# A nanobody against a methyltransferase type 11 domain-containing protein

The target is a methyltransferase type 11 domain-containing protein, and the sequence used here may cover just one domain. The site is mostly helical and draws on two separate stretches of the chain.

Target sequence: MPDKLSVLRECHRVMRPGGRIAGYVIHTPAGLGAADEQRARELGPDHVTGAALPEDLTREAGFSHVVREDVTAQFRATVEAMLRAARRWAAELRAEQGDEQYADGCERGEAKLIGIREGLLLRSLVTAIKR

Starting nanobody (VHH, 125 residues): EVQLLESGGGLVQPGGSLRLSCAASGRTYSLRGIGWFRQAPGKGREFVATIGIRLGKLYYGDSVKGRFTISRDNSKNTAYLQMNSLRAEDTAVYYCAAGTSGPRSYPLPEKYDYWGQGTQVTVSS

Folding the sequences together gives this model.
Amino acid sequence: MPDKLSVLRECHRVMRPGGRIAGYVIHTPAGLGAADEQRARELGPDHVTGAALPEDLTREAGFSHVVREDVTAQFRATVEAMLRAARRWAAELRAEQGDEQYADGCERGEAKLIGIREGLLLRSLVTAIKR
Amino acid sequence: EVQLLESGGGLVQPGGSLRLSCAASGRTYSLRGIGWFRQAPGKGREFVATIGIRLGKLYYGDSVKGRFTISRDNSKNTAYLQMNSLRAEDTAVYYCAAGTSGPRSYPLPEKYDYWGQGTQVTVSS
């Protein structure tokens, strides 16, 4: 996967002036110690850790009017709803994807909830404009 | 790459206690379970215990339930096996093991990707 900054820079380069971007990103808070960063990697999606906050990367890529909205509460609710649905339809999901993949999906959701509760995982909506 | 380093083995009388440690280093965030197997002379590797990394769920072999406790210090990336009420039949080399497979694989030694060097536990009067 190319680094996040390189992707944002290419988006900026090819966009028309006045164009707008918006994106959701799962990330860690700034300033975590090494142990907490490792724990975030264990709990969150692959490659969740990074040195810079998503709004800072977006500014560094050249975008203006960068706005970040914290949507971690909505993220928690979405994960909770997904887990309820996965458990409700467990037999169908196991038949479609197999027991191991089903169990791993549920475990990933539960891990995200732990990460949110412990302040290790955030989700942000970042919007910005190319001048 | 992950490296595992065991410590804490030794000689103990029946009924005694020992605590094993397994320090993990390297790219450990991809691991799903860390635990122990044991091997007595002339026998295959027997599942002892594993702790799931993400959720902290505990899994034990039948022969050690109620006597052994596995735990993990997330800040030090170290797993511990507290062994109480030791018996002569617990005598074995204890191997720390870690893998990327889920809980159904925890009792299966062939599903673990990384292994320590082993530490001898001897229970003798």

Numbering runs sequentially along each chain, with no antibody scheme. One stretch of the site spans target Gln38 to Gly44, and the other spans Asp99 to Ile114. At the start, binder Tyr29, Ile53 and Arg72 meet the first, Leu55 meets the second, and Arg54 reaches both.

All structures and outcomes here are model predictions, untested by experiment. Each variant is made from, and compared with, the best design so far, which I call the incumbent.

## CDR2 and the two target stretches

Summary for glycine 52 to arginine: a predicted improvement. The glycine has no steady target contact, whereas the arginine forms a salt bridge with target Glu107. CDR3 also engages, with binder Pro103 settling against target Ala103 and Asp104, and the backbone of binder Arg104 hydrogen bonding to target Glu100. These gains apparently outweigh the loss of binder Arg54's bridge to target Asp104. The mutation is carried forward.

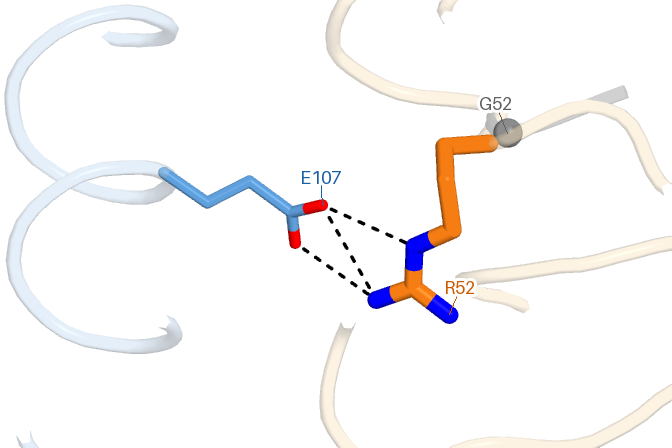
Glycine 52 to arginine beside target Glu107, with the old residue in gray, the new one in orange and target residues in blue. The close-ups each come from a single predicted structure, whose polar contacts are dashed; some don't hold up in repeat predictions, and the text doesn't count them.

According to the structural model, arginine 52 to tyrosine greatly decreases binding. The neutral ring loses the bridge to target Glu107 and finds no steady contact of its own. Binder Arg32 and Arg54 gain salt bridges, but hydrogen bonds to target Gln38 and Glu42 disappear, as does packing on target Ala103. Position 52 seems to need charge more than bulk, and Arg52 stays.

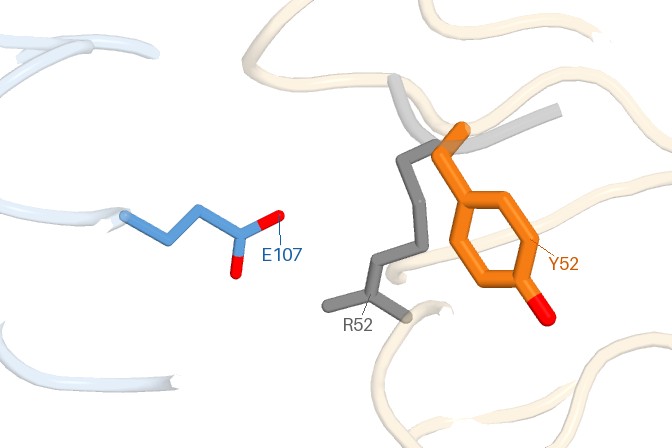
Arginine 52 to tyrosine, shown with target Glu107.

The complex bearing arginine 54 to lysine is predicted to be tighter than the incumbent's. Lysine gives up a salt bridge to target Glu107 but keeps the other contacts, adding a hydrogen bond to the backbone of target Gly44 and packing against target Arg108. Meanwhile, binder Arg32 bridges to target Asp104 and Glu107. The slimmer cation may fit better between the two stretches, and this variant becomes the incumbent.

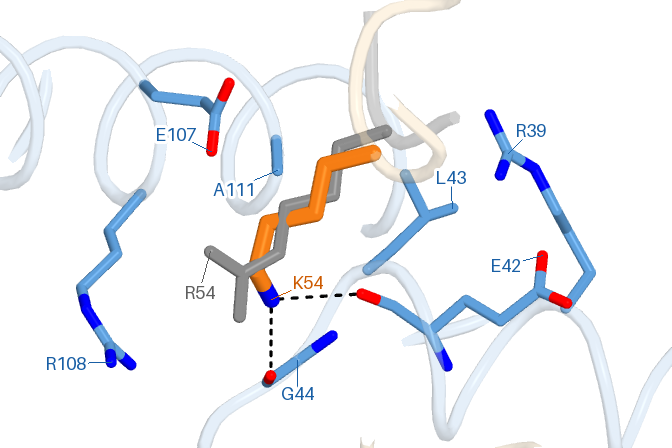
Arginine 54 to lysine among target Arg39, Glu42, Gly44, Glu107, Arg108 and Ala111.

## CDR3 and CDR2 along the Asp99 to Ile114 stretch

The arginine 104 to leucine variant, in CDR3, is predicted to bind far less tightly than the incumbent. The arginine lies across target Asp99, Glu100 and Ala103, with a salt bridge to the first and a backbone hydrogen bond to the second. Leucine holds none of these, and neighboring binder Ser105 loses a hydrogen bond too. A purely hydrophobic side chain probably suits this acidic patch poorly, and the mutation is dropped.

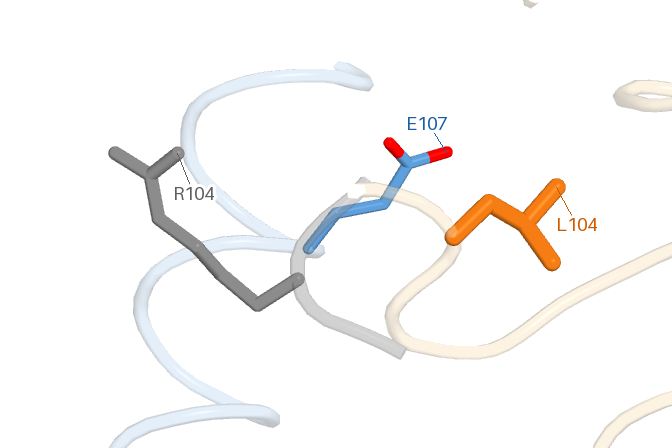
Arginine 104 to leucine with target Glu107, the old binder laid onto the new pose.

My expectation from the model is that leucine 55 to phenylalanine, in CDR2, weakens binding sharply. Leucine rests on target Glu107, Glu110 and Ala111, while the phenylalanine variant cannot be placed reliably on the target. The rigid ring may be too large for that spot, so Leu55 remains.

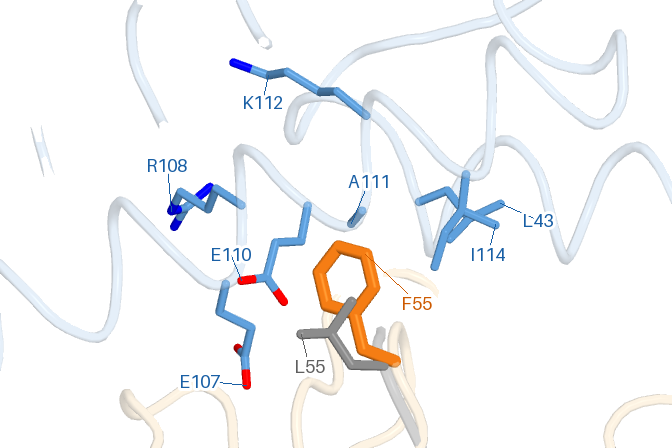
Leucine 55 to phenylalanine, laid onto the earlier design's pose, near target Leu43, Glu107, Glu110, Ala111 and Ile114.

For proline 103 to valine, in CDR3, the prediction is a large setback. Proline sits against target Ala103, Asp104 and Glu107, and with valine the model finds no convincing binding arrangement. The proline ring plausibly shapes the loop as well as providing a packing surface, and it is retained.

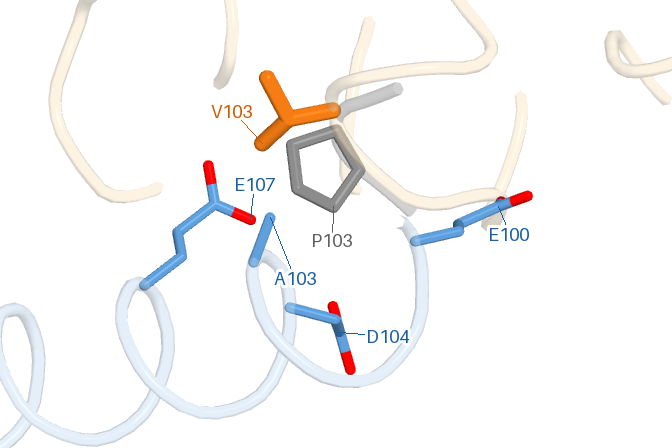
Proline 103 to valine with target Glu100, Ala103, Asp104 and Glu107.

## The CDR1 side

In the structural model, serine 30 to glutamate greatly decreases binding. Neither residue touches the target steadily, yet binder Arg104, in another loop, loses its packing and salt bridge with target Asp99. The local contacts don't explain so large an effect. Ser30 stays.

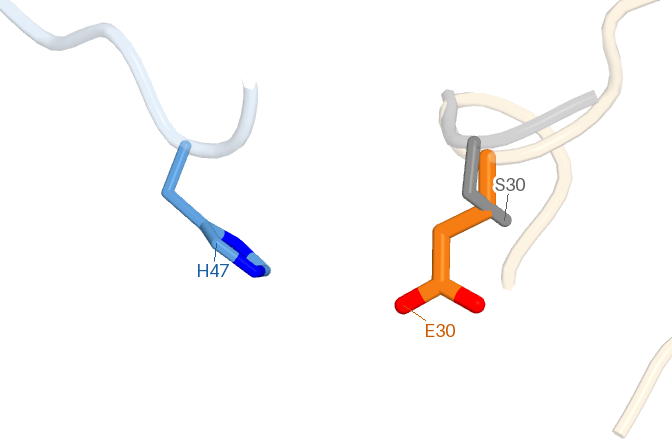
Serine 30 to glutamate, shown with target His47.

The complex bearing arginine 32 to asparagine is expected to be looser than the incumbent's. Arginine bridges to target Asp104 and Glu107 and lies against target Arg108 despite their like charges. The shorter, neutral asparagine only grazes Asp104 and Arg108, and binder Lys54 and Arg104 each lose a polar contact. The missing bridges are the likeliest cause, and the incumbent stands.

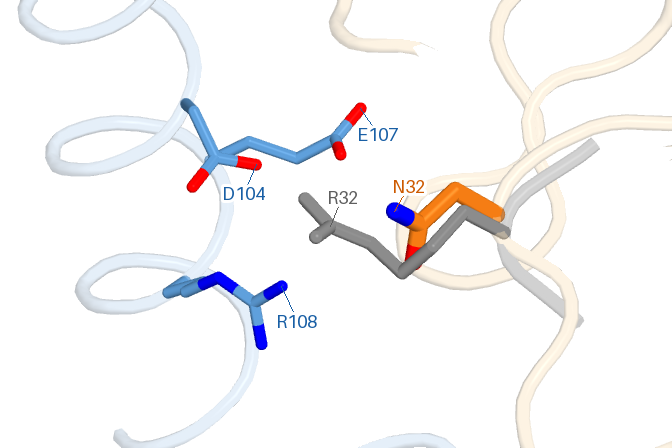
Arginine 32 to asparagine with target Asp104, Glu107 and Arg108.

## Around target Glu100, Asp104 and Glu107

The glycine 102 to isoleucine variant, in CDR3, is computed to bind much less tightly. Glycine only brushes target Glu100 and Asp104, but replacing it leaves no dependable model of the complex. There may be no room for a branched side chain, or the loop may need glycine's backbone freedom. Gly102 is kept.

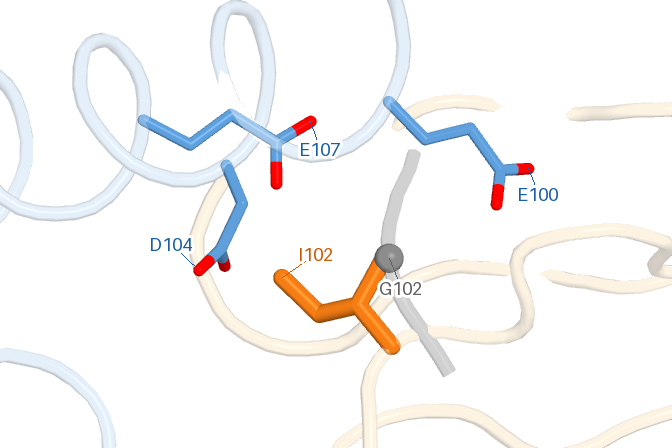
Glycine 102 to isoleucine near target Glu100, Asp104 and Glu107.

My reading of the prediction is that arginine 52 to glycine, a reversion in CDR2, weakens binding. The bridge to target Glu107 goes, along with the same CDR3 contacts that arrive with Arg52. A new bridge from binder Lys57 to target Glu110 does not make up for them. This supports the idea that Arg52 helps seat CDR3, and the arginine stays.

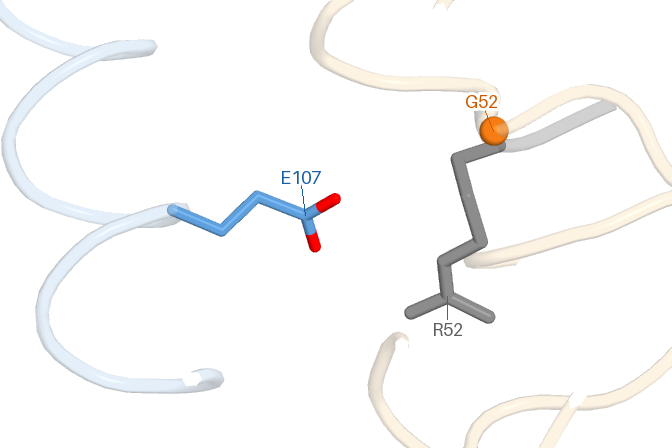
Arginine 52 to glycine beside target Glu107.

The complex with the proline 103 to tyrosine variant is modelled as far weaker than the incumbent's. Proline's packing on target Ala103, Asp104 and Glu107 gives way to an uncertain placement of the whole binder. Since a small branched residue and a large aromatic one both fare badly, I suspect that proline's geometry matters to CDR3. The mutation is discarded.

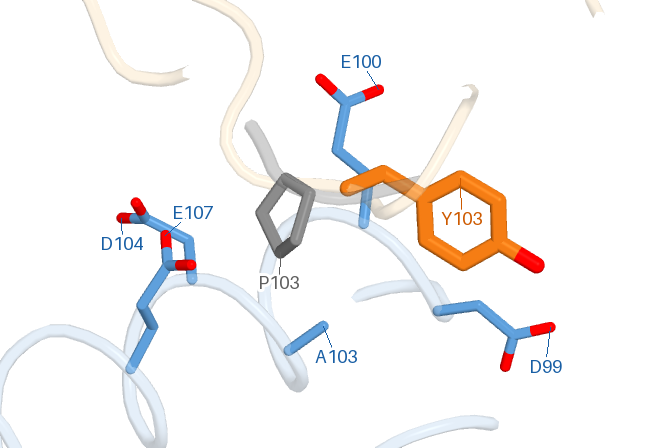
Proline 103 to tyrosine among target Asp99, Glu100, Ala103, Asp104 and Glu107.

## The ends of the Asp99 to Ile114 stretch

Summary for leucine 55 to isoleucine: a neutral change in predicted binding. Isoleucine keeps the CDR2 packing on target Glu107, Glu110 and Ala111 and also reaches Ile114. Elsewhere, added packing comes with lost polar contacts to target Gly44, Asp99 and Glu100. The position seems to accept an aliphatic side chain of this size, but with no clear gain the incumbent keeps leucine.

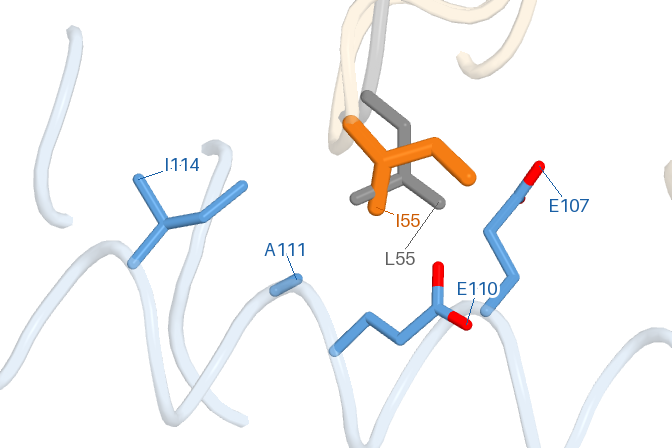
Leucine 55 to isoleucine with target Glu107, Glu110, Ala111 and Ile114.

According to the structural model, arginine 104 to asparagine leaves binding about the same. Asparagine replaces the arginine's contacts with a hydrogen bond to the backbone of target Asp99, while binder Ser105 loses one to target Glu100. Set beside the leucine result, this suggests that the position needs a polar contact but not necessarily a positive charge. Arg104 remains.

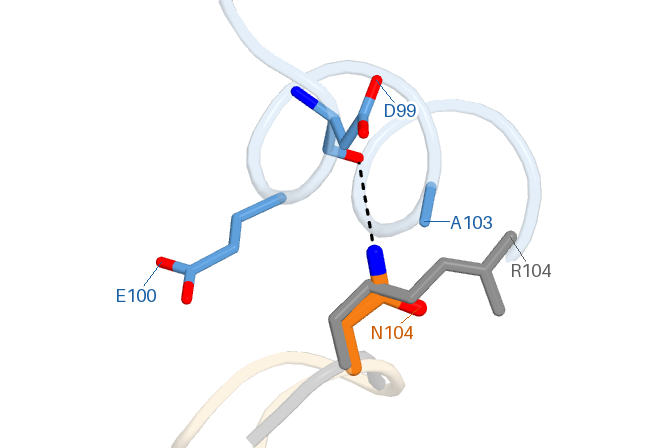
Arginine 104 to asparagine with target Asp99, Glu100 and Ala103.

## CDR1 against target Arg108 and Arg41

The complex bearing arginine 32 to leucine is predicted to be much looser than the incumbent's. Leucine cannot form the bridges to target Asp104 and Glu107, and the model no longer settles on a trustworthy complex. Hydrophobic packing alone is apparently no substitute, so the mutation is dropped.

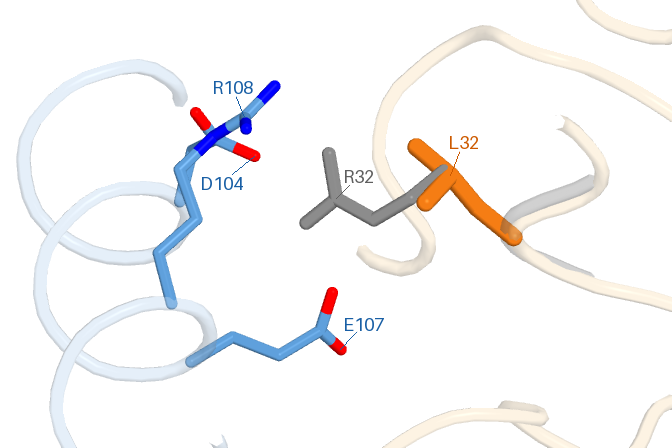
Arginine 32 to leucine, laid onto the earlier design's pose, with target Asp104, Glu107 and Arg108.

The tyrosine 29 to arginine variant is expected to bind far less tightly. Tyrosine lies against target Arg41, and aromatic rings are generally good partners for arginine. The mutation would put like charges together, though that is only a possible cause because the variant's placement is unreliable. Tyr29 stays.

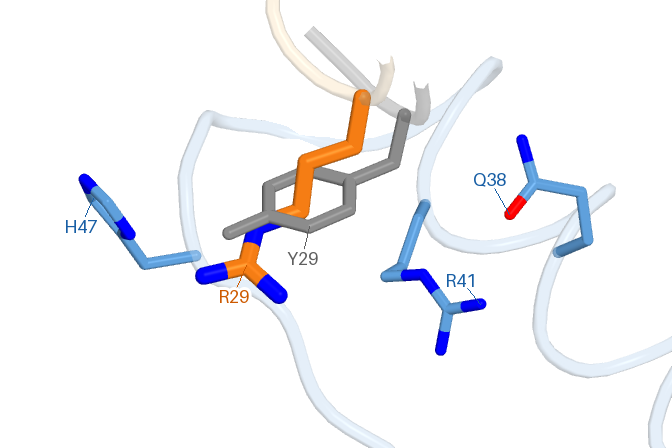
Tyrosine 29 to arginine near target Gln38, Arg41 and His47.

Going by the model, I expect arginine 32 to tyrosine to weaken binding severely. Tyrosine is long and can hydrogen bond, but it has no positive charge for target Asp104 and Glu107, and no credible bound arrangement emerges. Together with asparagine and leucine, it points to a need for a cation with reach. Arg32 is retained.

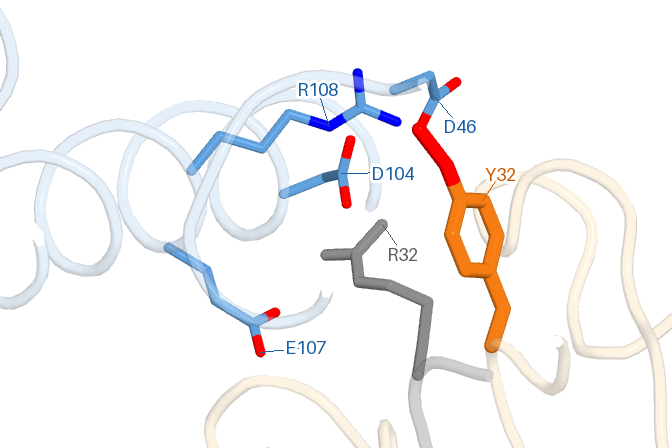
Arginine 32 to tyrosine with target Asp46, Asp104, Glu107 and Arg108.

## CDR3 at target Glu100

The complex with the serine 105 to glycine variant is computed to be far weaker than the incumbent's. Serine hydrogen bonds to target Glu100 through both its backbone and its side chain, whereas glycine hardly reaches it. Binder Lys54 also loses its backbone hydrogen bond to target Arg39. The missing hydroxyl and a more flexible loop may both contribute, and Ser105 stays.

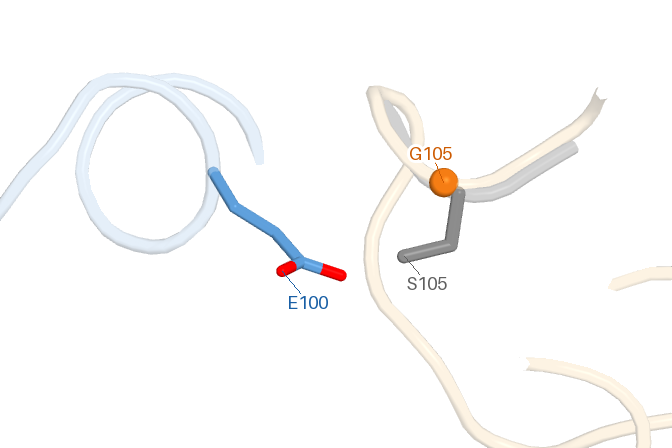
Serine 105 to glycine beside target Glu100.

## The whole interface

The best design carries glycine 52 to arginine and arginine 54 to lysine. It is predicted to bind far better than the start, and its interface is modelled with confidence.

Final sequence: EVQLLESGGGLVQPGGSLRLSCAASGRTYSLRGIGWFRQAPGKGREFVATIRIKLGKLYYGDSVKGRFTISRDNSKNTAYLQMNSLRAEDTAVYYCAAGTSGPRSYPLPEKYDYWGQGTQVTVSS

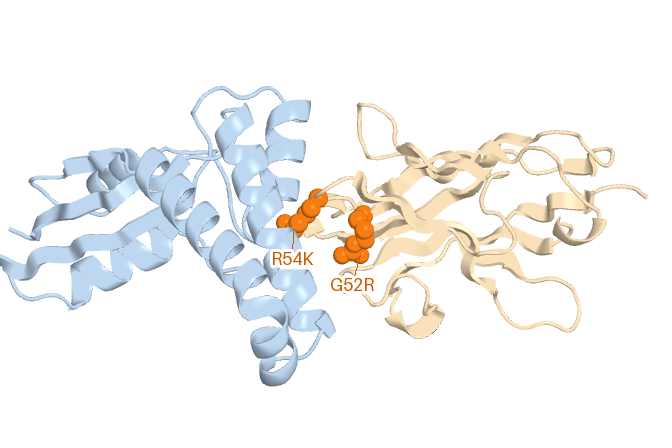
The final complex, with the target in pale blue, the binder in pale orange and the side chains that differ from the start as orange spheres.

The predictions favor long cations facing the target's acidic helix, with binder Arg32 bridging to target Asp104 and Glu107 and binder Arg52 sharing Glu107. At binder position 54, which spans both stretches, they prefer lysine to arginine. Position 55 suits leucine or isoleucine, and position 29 does better with tyrosine against target Arg41. Binder Ile53 and framework Arg72 both contact target Glu42, though no variant tests them.

In CDR3, the predictions favor keeping Gly102, Pro103 and Ser105, with a polar residue such as arginine or asparagine at 104. The binder changes they argue against are neutral replacements at 32 or 52, phenylalanine at 55, arginine at 29, glutamate at 30, leucine at 104, and mutations likely to reshape or loosen CDR3.